The binder covered a patch of a bacterial GIY-YIG domain-containing protein made up of one face of a helix, a neighboring strand and the loops around them. The surface mixed leucines and aromatic side chains with glutamines, several arginines and a glutamate.

Target sequence: MCYVYVLQSEKDRGLYIGFTANLRRRLAEHQQGVSISTKSRRPWRLIYYEAYLEKLDAEGREKFLKSGAGRTFLKKQLRNHFELFPLTPRDLT

Starting nanobody (VHH): QVQLQESGGGLVQAGGSLRLSCAASGRAANYYPYGWFRQAPGKEREFVAAISASGSYTKYVDSVKGRFTISRDNSKNTVYLEMNSLKPEDTAVYYCGASVAFFLGVTRPEGYDYWGQGTQVTVSS

Modelled complex:
């Protein structure tokens, strides 16, 4: 299983989108400050993920979610969540 | 790795109040969400309340809304459950749990990776 996942920062409300073969381990790494790209924006909350049998499908989905169309998809899919935890202006594109 | 120790349980009359504490220690303990669960004899462990890592989001089971308050103090690495208007049906062993992943959601025990040993709460009628 390959996972594409979406985190929301509790510090700045912005998103991080990543890919992993081990979701629990990767989330623990983000919260523990092992990843330099996410360390300063802790704490993080997992708000969405997808699981794929094929790595290439997960990688393609990661690229989509990082695009403008992918962000529009996330806003629609998670609209009830974002009413409670609004995105930052830079993630409203 | 997080270690959790609950305290503050005891015997109390119906209508009374208790404050439970969950002392957390270990790497990055302040960056995890926490939950309170309870288990009465012969029953499965049930969700009571959860709090996000920042403390900005809380969730309660319907039966405790308005009576219980979850909070946290990250300077002390401690999570609290203030229990007011206690009823005999609140009698249980109360556990705190920490989650490094939100894979199973905050209301299910399977979503929590670390647990304390529990503290007994007994509410007499």
């Amino acid at each position: 299983m390959c996972y594409v996942y979406v985190l929301q920062s509790e510090k700045d409300r912005g998103l991080y989108i990543g890919f992993t073969a081990n979701l629990r381990r990767r989330l623990a790494e983000h919260q523990q400050g092992v990843s330099i790209s996410t360390k300063s924006r802790r704490p993080w909350r997992l708000i969405y993920y997808e699981a794929y049998l094929e790595k290439l499908d997960a990688e393609g989905r990661e690229k989509f979610l990082k695009s403008g169309a992918g962000r529009t998809f996330l806003k629609k899919q998670l609209r009830n969540h974002f009413e409670l935890f609004p995105l930052t202006p830079r993630d409203l594109t | 790795q997080v270690q959790l120790q609950e305290s503050g349980g005891g015997l109390v009359q119906a209508g009374g109040s208790l404050r439970l504490s969950c002392a957390a220690s270990g790497r990055a303990a302040n960056y995890y969400p926490y939950g309170w669960f309870r288990q009465a004899p012969g029953k499965e462990r049930e969700f009571v309340a959860a709090i996000s890592a920042s403390g900005s989001y809380t969730k309660y089971v319907d039966s405790v809304k308005g009576r219980f308050t979850i909070s946290r103090d990250n300077s002390k690495n401690t999570v609290y459950l203030e229990m007011n208007s206690l009823k005999p049906e609140d009698t249980a062993v109360y556990y705190c749990g920490a989650s490094v992943a939100f894979f199973l959601g905050v209301t299910r025990p399977e979503g929590y990776d670390y647990w304390g040993q529990g503290t007994q709460v007994t509410v007499s009628s």

Residues were numbered sequentially along each chain, without an antibody numbering scheme. All structures and binding outcomes were predictions drawn from modeled interfaces, and none was measured.

In the starting model, the binder's CDR1 lay against target Gln31 and Gln32, with its Tyr31 also reaching target Arg42 and Pro43. In CDR2, Ser52 and Ser54 hydrogen-bonded to target Glu10, Ala53 touched target Pro43, and Tyr57 rested on target Arg45 and Phe85. CDR3 set Val100 against target Ala28 and Phe103 against target Leu23 and Tyr49, while Asp113 and the backbone of Glu110 engaged target Arg24. Each variant was compared with its parent, the best design up to that point.

Tried R27V with Y31P; binding to the target dropped, per model. In the parent, binder Arg27 hydrogen-bonded to the backbone of target Gln32. Binder Tyr31 lay against target Gln31, Arg42 and Pro43, and its backbone bonded to that glutamine. The variant could not be placed reliably. Proline lacks both an aromatic ring and a backbone NH and may have disturbed CDR1, but the effects of the two changes were not separated.

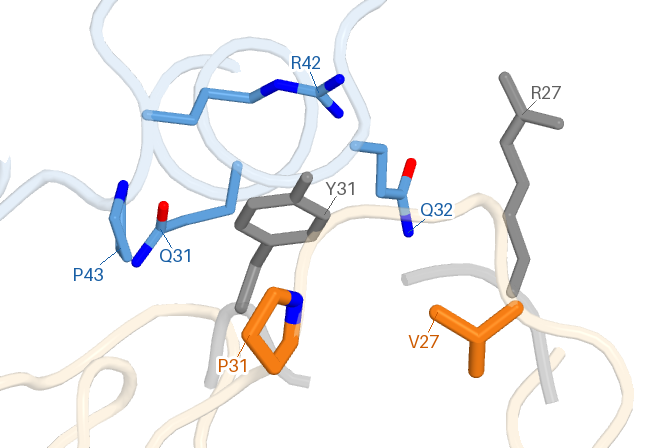
R27V and Y31P near target Gln31, Gln32, Arg42 and Pro43, with old side chains in gray, new ones in orange and target residues in blue. In every panel, a dashed line is a polar contact in that particular model; the text follows the consensus of the predictions, so the two can differ.

Given Y57K, the variant was expected to fall short of the parent in binding the target. The CDR2 tyrosine had rested on target Arg45 and Phe85, and with lysine no dependable arrangement emerged. A flat ring suits both a guanidinium group and another ring, whereas a flexible, positively charged chain probably made a poorer neighbor for them.

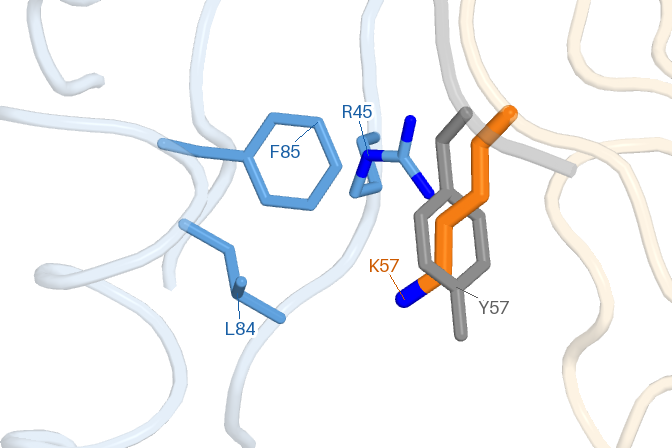
Y57K beside target Arg45, Leu84 and Phe85.

The note on S52R with Y57M read: probably a worse binder, by prediction. These CDR2 changes removed the hydroxyl that bonded to target Glu10 and the ring that met target Arg45 and Phe85. Arginine can pair with glutamate, but it is far longer than serine and may not have fitted. The modeled complex was too uncertain to show this, and either change could have been responsible.

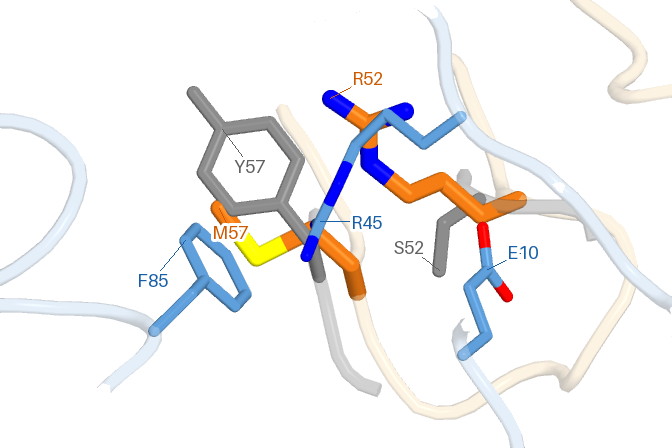
S52R and Y57M with target Glu10, Arg45 and Phe85.

The F102W variant showed better predicted binding. In CDR3, Phe102 had only grazed target Arg45, and the tryptophan made no lasting contact with the target, so its own contacts did not explain the gain. Elsewhere, binder Ser56 gained hydrogen bonds to target Glu10 and Arg45, and binder Ala101 met target Leu27, while binder Phe103 left target Leu23. The larger ring may have altered how the loops sat. F102W was carried forward.

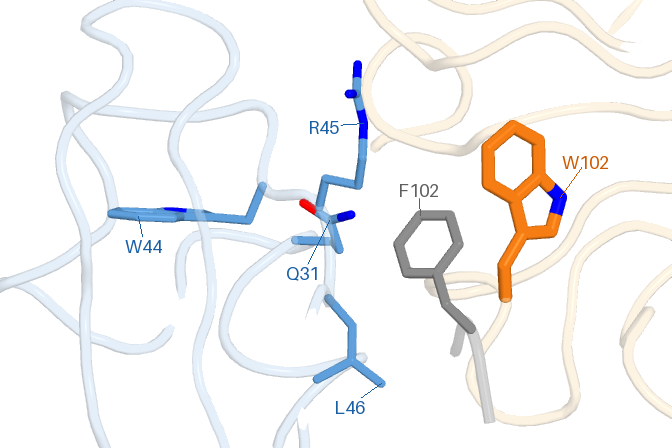
F102W with target Gln31, Trp44, Arg45 and Leu46.

Under Y57K, now made on the parent carrying F102W, computed binding was far worse. Binder Tyr57 had leaned on target Phe85, and the lysine touched both that residue and target Arg45. Touching an extra residue was evidently no help. The change gave up a contact between rings and brought a positive charge near an arginine, either of which could have been costly.

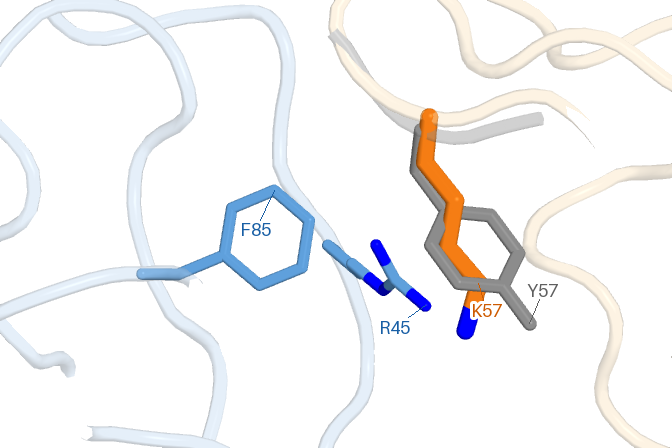
Y57K next to target Arg45 and Phe85.

The S56T variant roughly kept its predicted affinity. In CDR2, Ser56 had hydrogen-bonded to target Glu10 and Arg45, and threonine retained only the bond to the arginine. The position seemed to tolerate an added methyl group, and the bond to the glutamate appeared dispensable in this setting. The parent kept its serine.

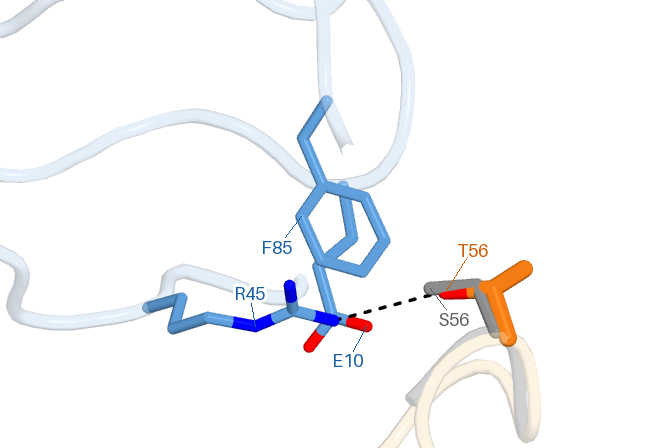
S56T with target Glu10, Arg45 and Phe85.

Tried A53Q; modeled binding fell. Like the alanine, the CDR2 glutamine touched target Pro43, and it added a hydrogen bond to the backbone of target Trp44. However, binder Tyr31 lost its backbone bond to target Gln31. Making room for the longer side chain may have shifted the neighboring CDR1, at a cost that the new bond did not repay.

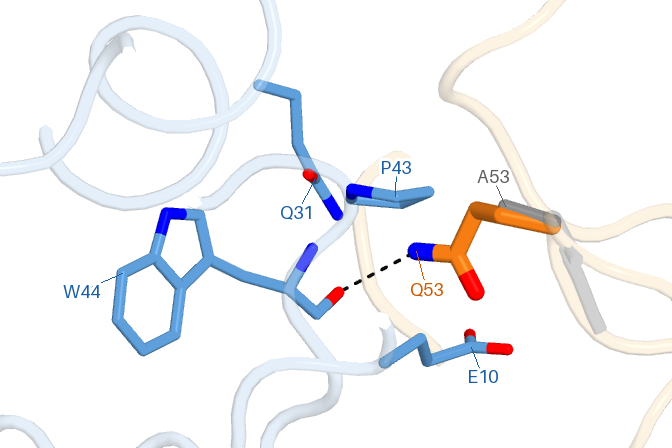
A53Q among target Glu10, Gln31, Pro43 and Trp44.

Given V100L and A101G, the variant was expected to fall far short of the parent. Binder Val100 had sat against Leu27 and Ala28 on the target helix, with a backbone hydrogen bond to target Gln31, and binder Ala101 had also touched target Leu27. No trustworthy placement was found afterward. Leucine needs more room, while glycine removes a methyl group and loosens the backbone, so either could have unsettled this stretch of CDR3.

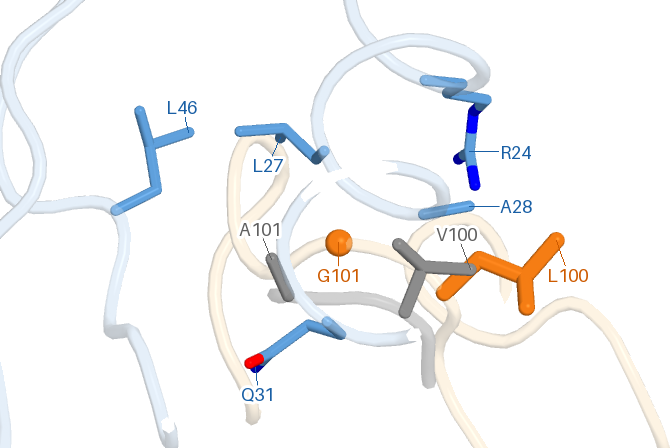
V100L and A101G with target Arg24, Leu27, Ala28, Gln31 and Leu46.

The note on V100T read: predicted to be a much worse binder. Threonine has nearly the shape of valine, with a hydroxyl in place of one methyl group, yet the model no longer settled on a bound arrangement. The likely inference was that the nonpolar surface of target Leu27 and Ala28 offered nothing to compensate for burying a polar group.

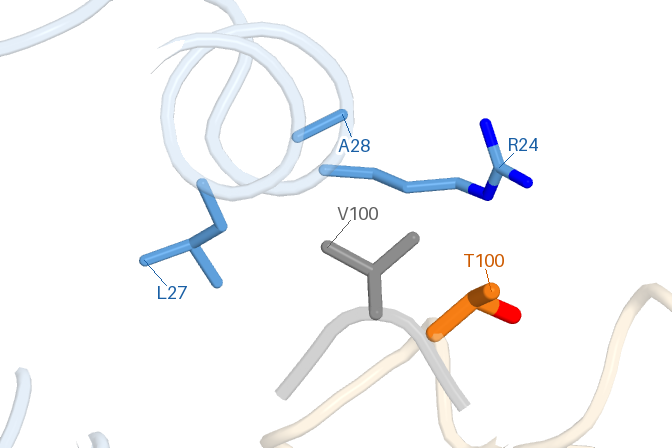
V100T laid onto the parent's pose, with target Arg24, Leu27 and Ala28.

Under D113Y, predicted binding to the target was far worse. In the parent, this CDR3 aspartate lay against target Arg24 and formed a salt bridge with it. Tyrosine removed the negative charge and added bulk, and the binder's position became uncertain. Loss of the charge pair was a plausible cause, although crowding could not be excluded.

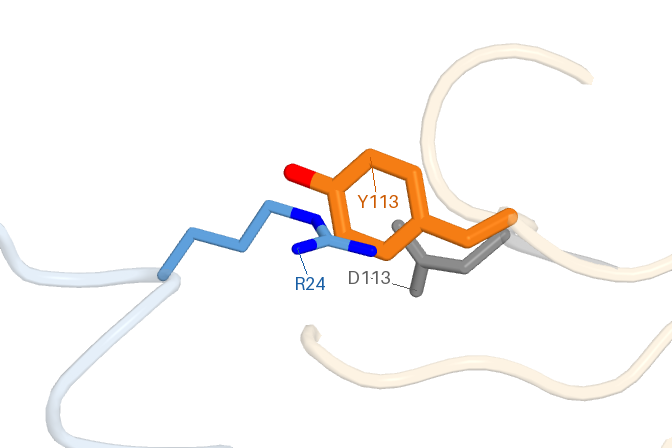
D113Y laid onto the parent's pose, beside target Arg24.

The Y57R variant lost a great deal of predicted affinity. The binder's tyrosine had met target Phe85, and the arginine version gave no reliable complex to inspect. Arginine can stack on an aromatic ring, but here it would also carry a positive charge toward target Arg45. As with lysine, the result suggested that a long cation was a poor substitute for the neutral ring.

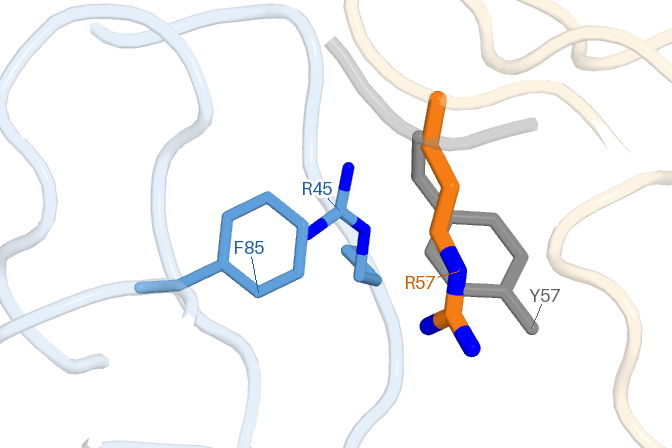
Y57R near target Arg45 and Phe85.

Tried S54P with Y57D; binding dropped in the model. Binder Pro54 still touched target Glu10 but lacked the serine's backbone and side-chain hydrogen bonds to it. Binder Asp57 stayed against target Phe85 and formed a salt bridge with target Arg45, but came close to the like charge of target Glu10. Binder Ser52 and Ser56 also lost their bonds to that glutamate, and Ser56 its bond to the arginine, while binder Phe103 regained target Leu23. The salt bridge apparently could not offset the disrupted CDR2 network, though neither change could be blamed alone.

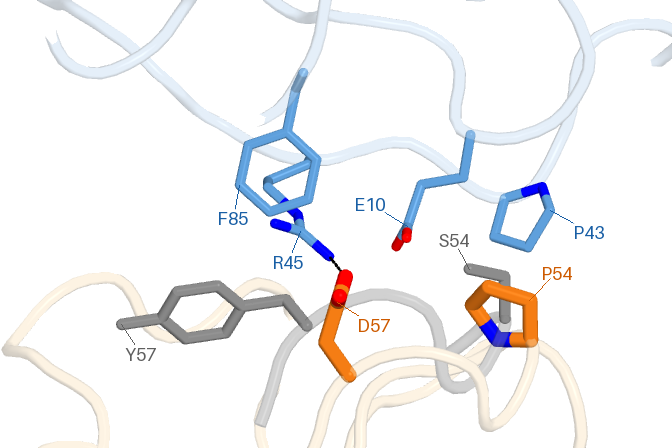
S54P and Y57D with target Glu10, Pro43, Arg45 and Phe85.

Given Y31E, the variant was expected to bind less well than the parent. The CDR1 glutamate still touched target Gln31 and Arg42, but lost the contact with target Pro43 and the backbone bond to target Gln31. No salt bridge to the arginine appeared. Binder Phe103 also lost a backbone hydrogen bond to target Tyr49. This site seemed better served by a broad ring than by a complementary charge.

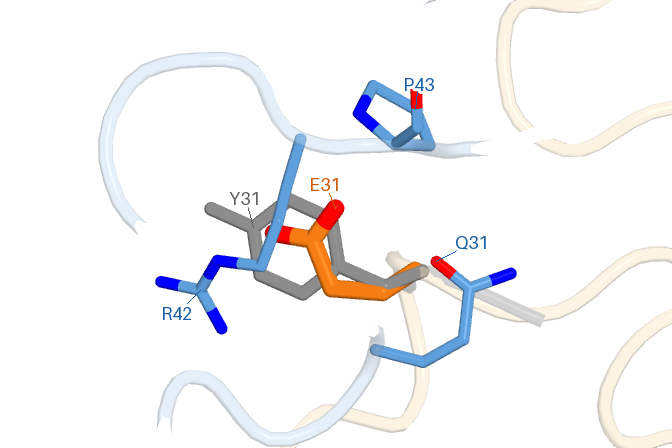
Y31E beside target Gln31, Arg42 and Pro43.

The note on A53R read: likely a far worse binder, as computed. The small CDR2 alanine had fitted against target Pro43, and the arginine variant could not be positioned with any certainty. Together with the glutamine result, this pointed to limited room. Nearby positive side chains on the target may have added repulsion.

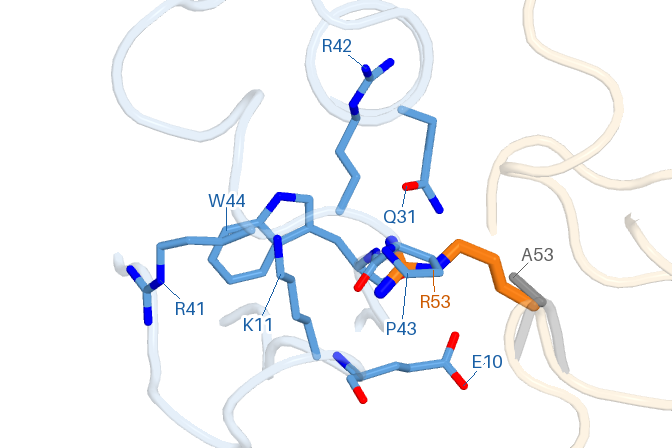
A53R laid onto the parent's pose, with target Glu10, Lys11, Gln31, Arg41, Arg42, Pro43 and Trp44.

The R27S variant showed essentially unchanged binding in the prediction. In this parent, binder Arg27 only brushed target Gln32 and Val34, and the serine held no steady contact. Binder Phe103 gained target Leu23 while losing its backbone bond to target Tyr49. The long CDR1 side chain appeared to contribute little, and the change was not kept.

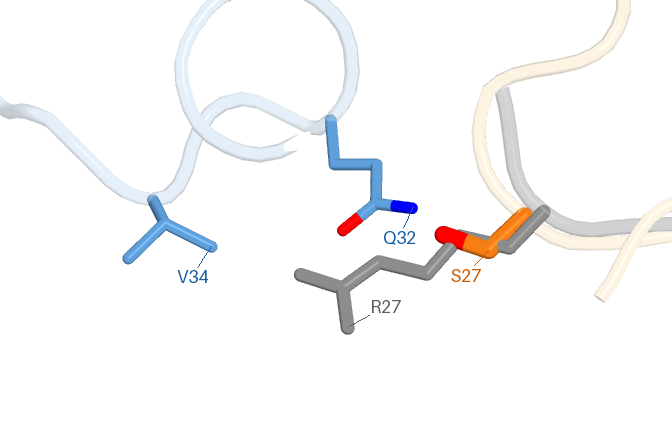
R27S near target Gln32 and Val34.

Under A101I, modeled binding to the target was better. The CDR3 alanine had reached only target Leu27, whereas isoleucine extended to Trp44 and Arg45 on the target strand as well. Binder Phe103 gained contacts with target Leu23 and Leu46, and binder Val100 traded packing against target Leu27 for target Gln31. Binder Ala28 left target Gln32, and binder Phe103 lost its backbone bond to target Tyr49. The larger nonpolar side chain probably filled spare room between helix and strand. A101I joined F102W in the parent.

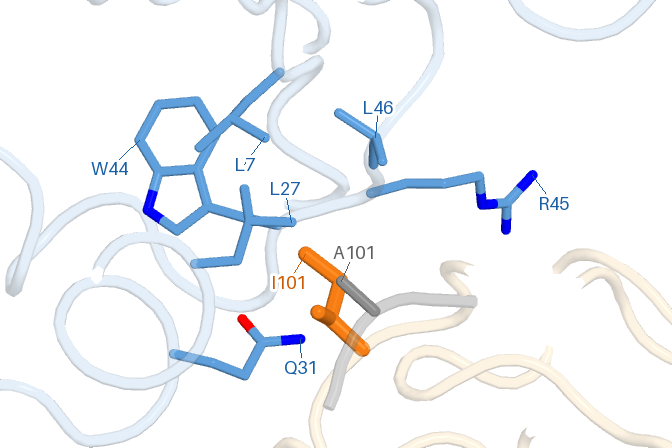
A101I among target Leu7, Leu27, Gln31, Trp44, Arg45 and Leu46.

The variant with A53G and S54A gained predicted affinity. Binder Gly53 gave up the contact with target Pro43 and made a backbone hydrogen bond to target Glu10. Binder Ala54 lost the serine's hydroxyl bond but kept its backbone bond and packing with the glutamate, and now touched the proline. Binder Ser56 added a backbone bond to target Glu10, and binder Tyr31 and Tyr57 settled against target Gln31 and Arg45, respectively, while binder Ser52 lost a bond to that arginine. Smaller side chains may have let the CDR2 backbone close around the carboxylate. Both changes were carried forward, with their separate contributions unknown.

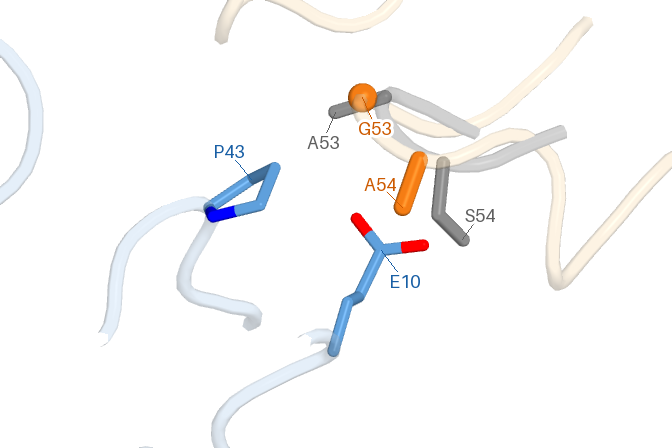
A53G and S54A with target Glu10 and Pro43.

Tried G53L; binding to the target dropped steeply, per model. The binder's glycine had bonded through its backbone to target Glu10, and with leucine no credible docking remained. Polar, charged and nonpolar side chains larger than alanine had now all fared poorly here, which made size the likeliest common cause.

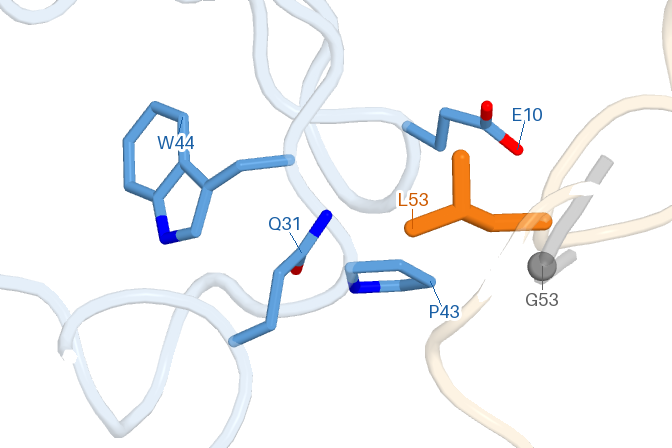
G53L with target Glu10, Gln31, Pro43 and Trp44.

The best design overall carried A53G, S54A, A101I and F102W. It was predicted to bind far better than the starting nanobody, and its interface was modeled with confidence.

Final sequence: QVQLQESGGGLVQAGGSLRLSCAASGRAANYYPYGWFRQAPGKEREFVAAISGAGSYTKYVDSVKGRFTISRDNSKNTVYLEMNSLKPEDTAVYYCGASVIWFLGVTRPEGYDYWGQGTQVTVSS

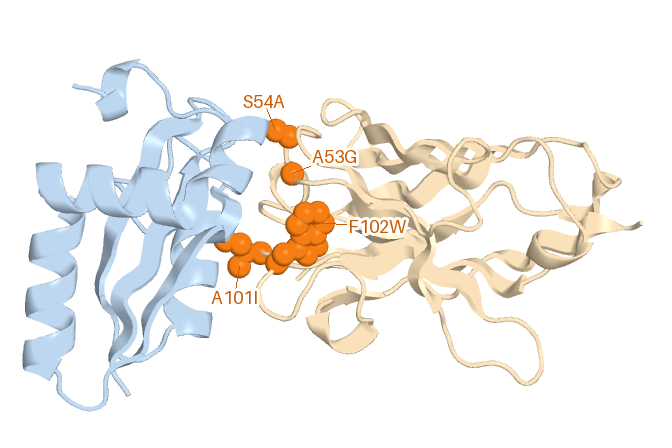
The whole final complex, with the target in pale blue, the binder in pale orange and the side chains that differ from the start as orange spheres.

For this target, the predictions favored a nonpolar CDR3 surface against the helix and strand. That meant valine at binder position 100, isoleucine at 101 against target Leu27 and Trp44, and Phe103, which was never varied, spread across target Leu23, Arg24, Leu27, Leu46 and Tyr49. Tryptophan was preferred at binder position 102, apparently for an indirect reason. Aspartate was strongly preferred to tyrosine at 113, although its salt bridge to target Arg24 was not among the final model's contacts.

In CDR2, the predictions favored small residues, with Gly53 and Ala54 as a pair presenting backbone to target Glu10, supported by Ser52 and Ser56. Tyrosine remained the best option tried at binder position 57, against target Arg45 and Phe85, and at position 31 in CDR1, where it and Tyr32 covered target Gln31 and Gln32. Binder position 27 tolerated serine, and 56 tolerated threonine. The models argued against bulk at binder position 53, a hydroxyl at 100, and charged replacements for the rings at 31 and 57. Prolines at 31 and 54 also looked unpromising, though each was tried only alongside another change.